Substitutions in a minibinder against a DUF4352 domain-containing protein

The target, a DUF4352 domain-containing protein from Bacilli, or possibly one domain of it: MKKWTMLMLSALLLGECSTDNGNTTKEEVETDSSENETVENTTQETDNESSNEDNDENKIYKIGEPAIITSDLYDFDYEVTVTDFEMTEEVDGVSIFDYVRGLDEDDPTRFAVVYVTIKNISDEAYIPNEMFSANFSDVDQGAGVVAELEFSPELDEELAPGEEINSKVVYTYDLNEENTYWFKYEIMSDEETIFEVTD

The starting design, a minibinder of 78 residues: GLSFEELPDPVQRFVEKYVGPQIDQARFSYDERRGIYEVELPDGSIIELDRDGNLADIDKAPNGELPEHIARQYDDQQ

This is the structural model for those sequences.
Amino acid sequence: MKKWTMLMLSALLLGECSTDNGNTTKEEVETDSSENETVENTTQETDNESSNEDNDENKIYKIGEPAIITSDLYDFDYEVTVTDFEMTEEVDGVSIFDYVRGLDEDDPTRFAVVYVTIKNISDEAYIPNEMFSANFSDVDQGAGVVAELEFSPELDEELAPGEEINSKVVYTYDLNEENTYWFKYEIMSDEETIFEVTD
Amino acid sequence: GLSFEELPDPVQRFVEKYVGPQIDQARFSYDERRGIYEVELPDGSIIELDRDGNLADIDKAPNGELPEHIARQYDDQQ
Repeated sequence: MKKWTMLMLSALLLGECSTDNGNTTKEEVETDSSENETVENTTQETDNESSNEDNDENKIYKIGEPAIITSDLYDFDYEVTVTDFEMTEEVDGVSIFDYVRGLDEDDPTRFAVVYVTIKNISDEAYIPNEMFSANFSDVDQGAGVVAELEFSPELDEELAPGEEINSKVVYTYDLNEENTYWFKYEIMSDEETIFEVTD
Repeated sequence: GLSFEELPDPVQRFVEKYVGPQIDQARFSYDERRGIYEVELPDGSIIELDRDGNLADIDKAPNGELPEHIARQYDDQQ
């Protein structure tokens, strides 16, 4: 019998607990965003198709813009809007200095808190945390880090068709110089959905 | 090691979709301390997933060749 299925059901009903998640740690990608230039379009050459749009496979959304996203694993659509964002030292009464082992005042690690509204635009009920979650990273970085899902217990509850819920998705992450980050759904898809968030 | 059937459903779906034909040659394990499933490809590359199928890391073997969607995420990490 697979243990994780039973544990998930129990943990969902018993409330939240702070776990010692450890920092999933940044992978040290402080990529400088020196964006310059020359766009490389490695374009290919040779296509005689004129694309009427720039092949916009990764749309970048801003706070307040709803995105309709397709789950690559489960083939259904869901809607997410980021409503606010902050980097902070405390979430739900938990201090970052207690949550991340070994952190001191000079370390730049904080909770990154992305506030979202999730709407079930399908015709079936589902539990959001079982069906999708976003990764969080610096701008133009790969996978980044996964969420600390224990801070979002309401996303472990069933969401009925047409319902929406306001929640937050929490990460541990280092402050960067631009205070701008990417919150990304479906990063394995050819069409990732990226929300750019700034504190 | 784990068999494929012992993986959580979202991890199974990830492997079927993105690892594809290498599934029969892959090895699976679970790191209880980190809560991470490890999918080792035959070339020695390791893909790490949480229990809900979210990609947490890619450790490409020096001479390895990653499946297409995984390679794109690896290249973005560089």

The site on the target is mostly loops. The binder's first helix lies against target Asp72, Leu73, Tyr74 and Met188. Binder residues 54 to 56 meet target Ser133, Asn135, Ala143, Val146 and Ile187, and the binder's third helix hydrogen bonds to the target backbone at Ala143, Ile187 and Met188.

All structures and outcomes here are computed predictions, untested by experiment. Every substitution is in the binder, and each round starts from the best design so far.

Might Asp76Arg make this a weaker binder, given that Asp76, in the third helix, only grazes target Asp140 and Gly142?

Not weaker; it is predicted to be stronger, in fact, and Asp76Arg is carried forward. The binder shifts, and the arginine forms a salt bridge with target Glu192. That pairing probably outweighs the repulsion from target Lys184 nearby.

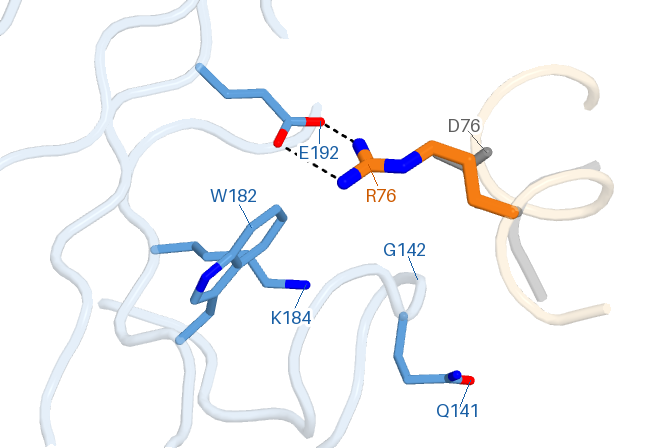
Asp76Arg, with the old side chain in gray, the new one in orange, and target residues including Gly142, Lys184 and Glu192 in blue. Only one of the repeated predictions is pictured each time, with dashes for its possible hydrogen bonds; the text goes by what most predictions agree on, which may be fewer bonds.

Binder Arg72 hydrogen bonds to the backbone of target Met188 and Ser189 and pairs with target Asp190, while binder Gln73 hydrogen bonds to the target's Glu192 and Ile187 backbone. Is binding worse after Arg72Asn + Gln73Leu?

No, it is predicted to be about the same, and the pair is not kept. Asn72 has no lasting contact, while the new leucine rests against target Gly142, Ile187 and Met188. Added packing here and elsewhere may offset the lost polar bonds.

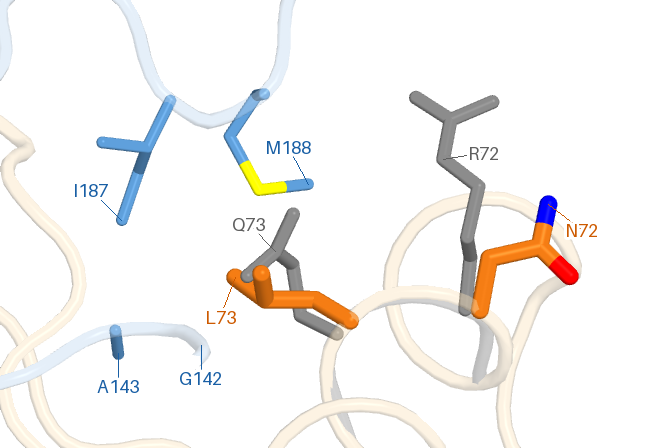
Arg72Asn + Gln73Leu beside target Gly142, Ala143, Ile187 and Met188.

Is Tyr18Lys an upgrade, where the first-helix tyrosine hydrogen bonds to target Asp72 and leans on target Met188?

No, it is a large predicted downgrade and is dropped. The binder can no longer be placed reliably on the target. Lysine could in principle pair with an aspartate, so the loss suggests that the ring and its precisely held hydroxyl matter more than opposite charge.

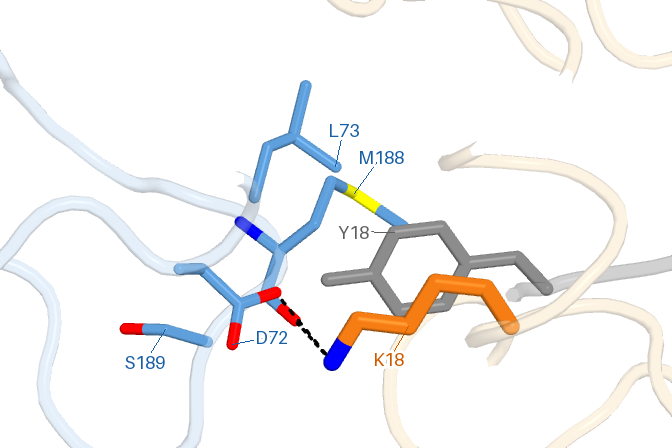
Tyr18Lys with target Asp72, Leu73, Met188 and Ser189.

Binder Arg13, in the first helix, lies against target Leu73 and Tyr74 and hydrogen bonds to the backbone of the former. Does Arg13Gln retain, exceed or fall short of the binding of the best design so far?

It retains the predicted binding, and the arginine stays. Glutamine loses the hydrogen bond but touches both target residues, and binder Lys17 and Tyr18 gain packing nearby. That bond appears dispensable.

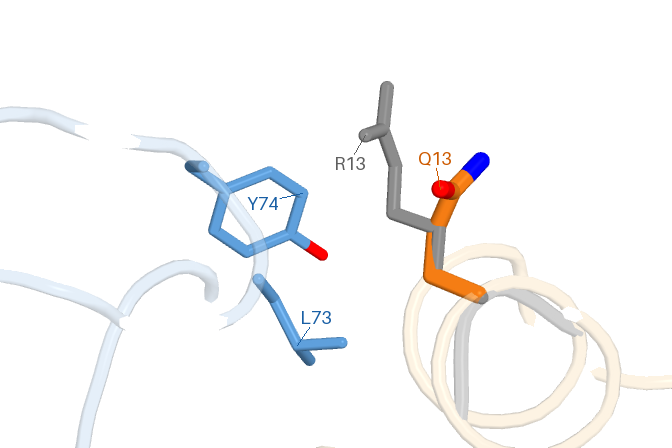
Arg13Gln against target Leu73 and Tyr74.

In a binder loop, Gly53 has no regular partner and Asn54 touches target Ser133. Which way does affinity move with Gly53Ile + Asn54Val?

Sharply downward in the prediction, with no dependable bound arrangement, so both are discarded. The loop may need glycine's backbone freedom or asparagine's polar group, neither of which these branched side chains supply. This round cannot separate the two.

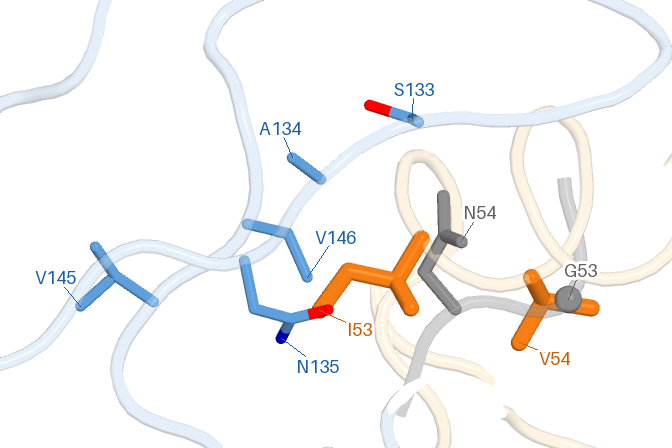
Gly53Ile + Asn54Val near target Ser133, Ala134, Asn135 and Val146.

Binder Pro10, in the first helix, only brushes target Leu73, Tyr74 and Glu130. True or false: Pro10Met makes a weaker binder?

True, modelled binding weakens, and the proline stays. Methionine reaches target Glu130 and Met131, so the contacts do not explain the loss. Proline's rigidity may help shape this end of the helix.

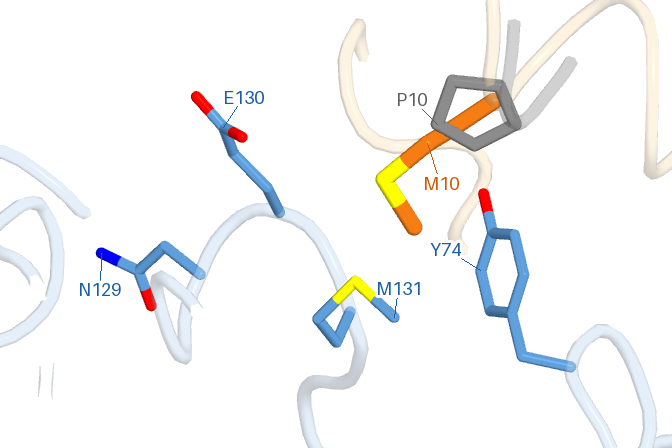
Pro10Met with target Tyr74, Asn129, Glu130 and Met131.

Binder Asp52 sits in a loop at the edge of target Asn129, Glu130 and Leu149, and binder Gln73 bonds to target Ile187 and Glu192. Could you tell me whether Asp52Lys + Gln73Tyr weakens binding?

Yes, the variant is predicted to be far weaker and is set aside. Lysine meets target Asn129 and Leu149, and tyrosine meets target Ala143, Ile187 and Met188. But the binder moves, its Leu55 leaves target Ala143 and Ile187, and its Arg72 loses the bond to target Met188. The bulky ring may crowd out its neighbors, though the lysine could share the blame.

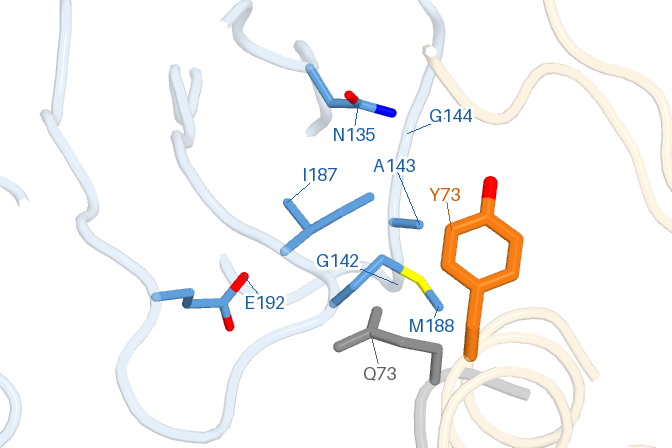
Gln73Tyr among target Ala143, Ile187, Met188 and Glu192.

Binder Asp9 hydrogen bonds to target Tyr74, binder Arg72 holds target residues 188 to 190, and binder Gln77 skims target Gln141 and Gly142. Is the binder worse after Asp9Tyr + Arg72Glu + Gln77Thr?

Yes, it is expected to bind worse, and none is kept. Tyrosine packs against target Tyr74 and threonine against target Gly142, but glutamate finds no steady partner. The binder shifts, and its Gln73 loses the bond to target Glu192. A negative charge near target Asp190 is one plausible cause.

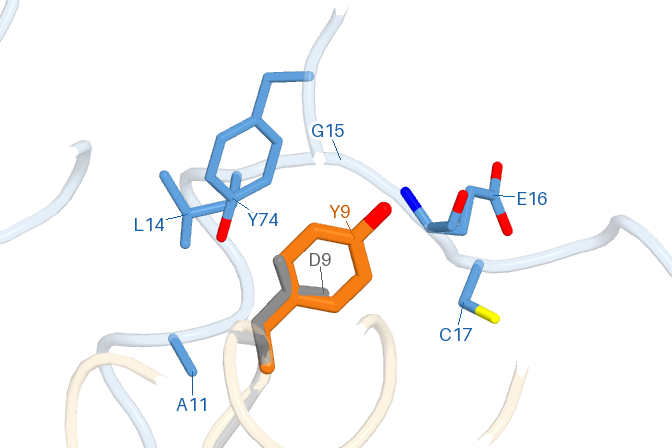
Asp9Tyr with target Tyr74 and target residues Leu14 to Cys17.

Is Tyr18Arg + Gln73Ser an upgrade, when the tyrosine engages target Asp72 and Met188 and the glutamine engages target Ile187 and Glu192?

No, it is computed to be a severe downgrade and goes no further. No trustworthy placement emerges. Losing the tyrosine is the likely cause, judging by Tyr18Lys, although the shorter serine may contribute.

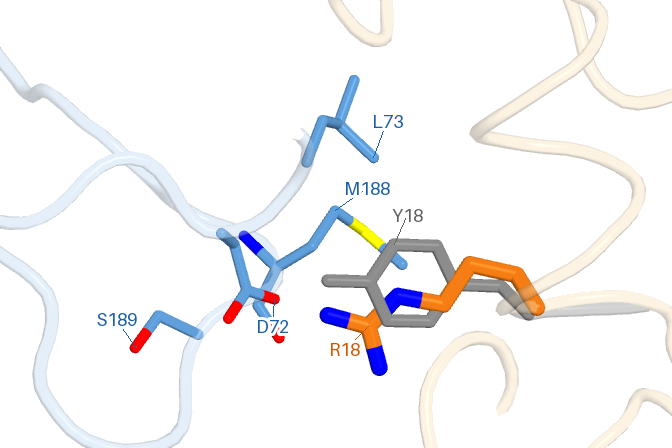
Tyr18Arg beside target Asp72, Leu73, Met188 and Ser189.

Binder Arg13 contacts target Leu73 and Tyr74, and binder His69, in the third helix, hydrogen bonds to the backbone of target Met188. Does Arg13Leu + His69Lys match, exceed or fall short of the best design so far?

It exceeds it in predicted binding, and both are carried forward. Leucine rests on target Tyr74, while lysine lies along target Met188 and forms salt bridges with target Asp72 and Asp190. The binder shifts, costing its Arg72 the bond to target Met188. A positive charge between two acids is an appealing explanation, but neither substitution is tested alone.

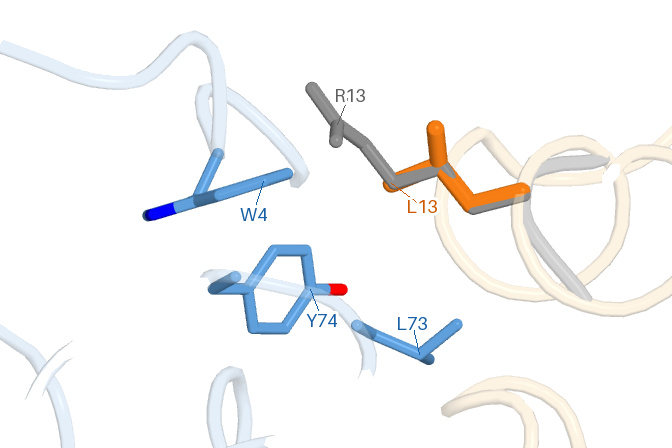
Arg13Leu with target Trp4, Leu73 and Tyr74.

In which direction does affinity move with Leu13Val, which replaces the leucine lying on target Tyr74?

Downward, as modelled, so the leucine stays. Valine touches target Leu73 and Tyr74, and the binder settles differently: its Arg51 gains target Leu149 and Asp156, while its Arg72 loses a bond to the backbone of target Ile187. These mixed changes give no clear reason, though valine's poorer fit to a helix may matter.

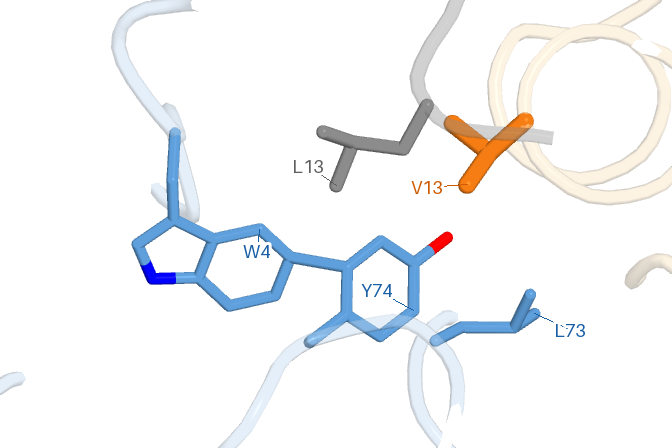
Leu13Val with target Trp4, Leu73 and Tyr74.

Binder Tyr18 now contacts target Asp72, Leu73 and Met188, binder Tyr37 has no steady target contact, and binder Ile70 just reaches target Met188. True or false: Tyr18Glu + Tyr37Met + Ile70Asn weakens binding?

True, predicted binding becomes far weaker, and all three are dropped. The complex has no reliable arrangement. Glutamate removes the ring and would face the like charge of target Asp72, and the other two substitutions may disturb the binder's own fold.

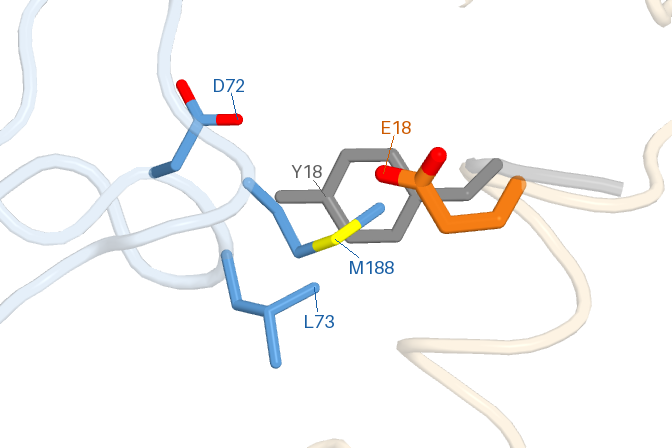
Tyr18Glu near target Asp72, Leu73 and Met188.

Binder Phe14 presses on target Met188, while binder Tyr30 and Arg51 have no lasting contact with the target. Might Phe14Tyr + Tyr30Phe + Arg51Glu give a weaker binder?

Yes, a weaker one by prediction, and it is not kept. The new tyrosine still meets target Met188, phenylalanine stays clear of the target, and glutamate only grazes target Lys2. The contacts leave the loss unexplained.

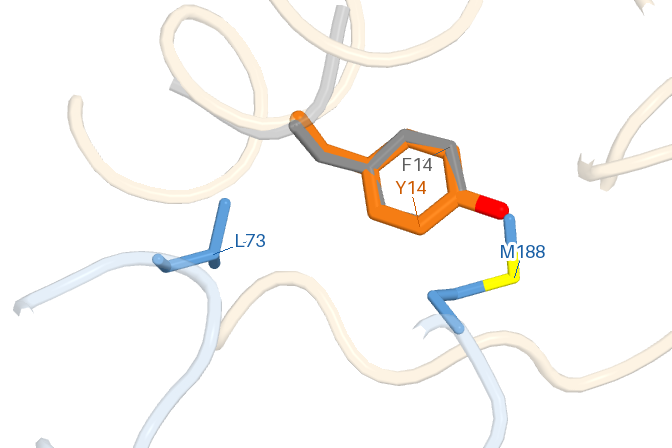
Phe14Tyr beside target Leu73 and Met188.

Is binding worse after Ile36Phe, which replaces a second-strand residue with no steady hold on the target?

No, it is predicted to be better, and Ile36Phe is carried forward. The ring reaches target Val146, and as the binder adjusts, its Arg76 and Gln77 close onto target Gly142. The gain probably comes from the added hydrophobic contact, the new seating, or both.

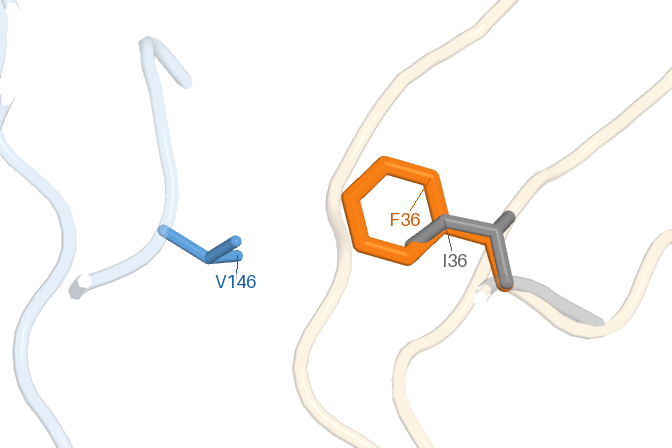
Ile36Phe with target Val146.

Binder Ile46 makes no regular target contact, binder Ile70 brushes target Met188, and binder Gln77 rests on target Gly142. Is Ile46Val + Ile70Val + Gln77Arg an upgrade?

No, more of a predicted sidegrade, so the best design so far stands. The binder shifts, but the valines contact as little as the isoleucines do, and arginine only skims target Gln141 and Gly142. These positions seem peripheral to binding.

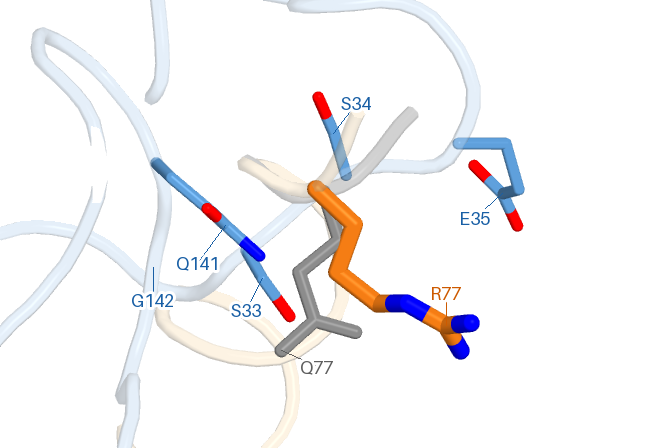
Gln77Arg with target residues including Gln141 and Gly142.

Binder Leu13 lies on target Tyr74, binder Phe36 on target Val146, and binder Asp52 at the fringe of target Asn129, Glu130 and Leu149. Does Leu13Arg + Phe36Val + Asp52Ser retain, exceed or fall short of the current binding?

It exceeds it in the computation, and all three are carried forward. Arginine regains its packing and backbone bond at target Leu73, serine hydrogen bonds to the backbone of target Asn129, and valine gives up target Val146. The binder shifts, bringing its Asp9 and Pro10 onto target Tyr74, while its Tyr18 loses target Leu73 and its Arg72 loses target Ile187 and Glu192. The new hydrogen bonds may outweigh the losses, but no single substitution can be credited.

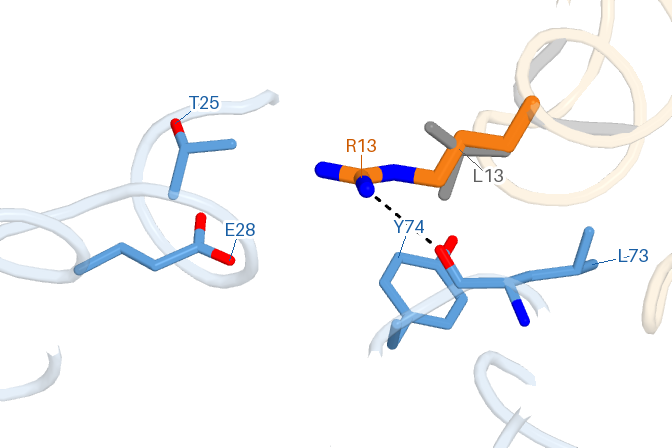
Leu13Arg with target Thr25, Glu28, Leu73 and Tyr74.

Which way does affinity move with Ala56Asn, where the alanine, in the fourth strand, sits against target Val146?

Nowhere much; predicted affinity stays put, and the alanine remains. Asparagine keeps the packing and adds a bond to the backbone of target Val146, but the binder shifts and its Asn54 loses contact with that residue. It looks like an even trade.

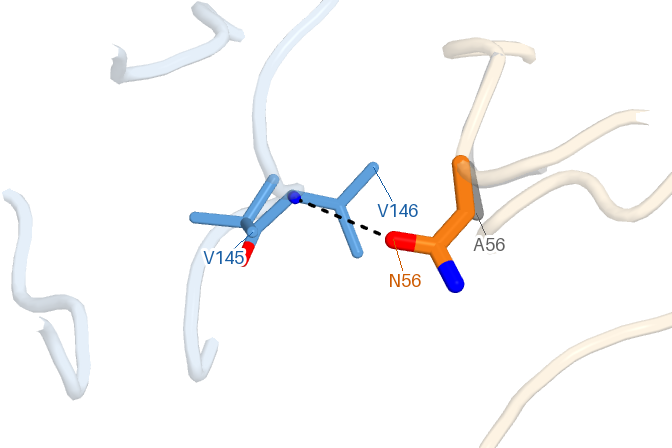
Ala56Asn beside target Val145 and Val146.

The best design overall carries Ile36Val + Asp52Ser + His69Lys + Asp76Arg relative to the start. It is predicted to bind far better than the start, with a confidently modelled interface.

Its sequence: GLSFEELPDPVQRFVEKYVGPQIDQARFSYDERRGVYEVELPDGSIIELDRSGNLADIDKAPNGELPEKIARQYDRQQ

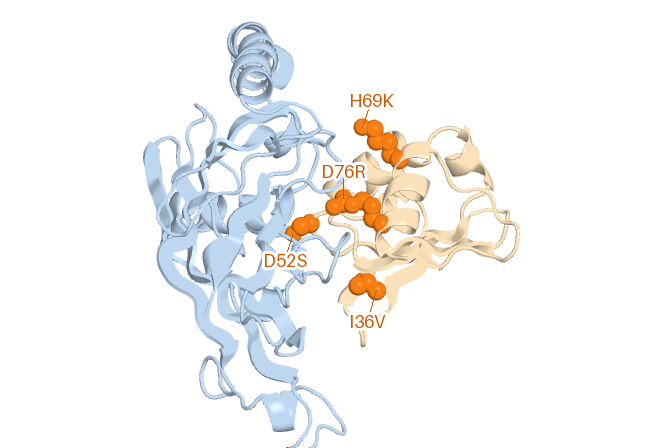
The whole final complex, with the target in pale blue, the binder in pale orange, and side chains that differ from the start as orange spheres.

What does this target want from a binder?

In the binder's first helix, the predictions favor aromatic rings at 14 and 18 against target Met188, above all Tyr18 with its hydrogen bond to target Asp72. Position 13, beside target Leu73 and Tyr74, accepts arginine, glutamine or leucine. In the third helix they favor positive side chains facing the target's acids: arginine at 76 for target Glu192 and, less certainly, lysine at 69 and arginine at 72 for target Asp190. Glutamine at 73 suits the backbone of target Ile187, with leucine tolerated alongside asparagine at 72.

Between these helices, the favored binder loop has Ser52, Gly53, Asn54 and Leu55, supplying hydrogen bonds to target Asn129 and target residues 133 to 135, and packing against target Ile187. Phenylalanine at binder position 36 helps on its own, though the best design does without it.

The predictions argue against a charged residue in place of binder Tyr18, methionine at 10 and valine at 13. On the less direct evidence of combined substitutions, they also disfavor branched hydrophobic residues at 53 and 54, an acid at 72 and a bulky ring at 73.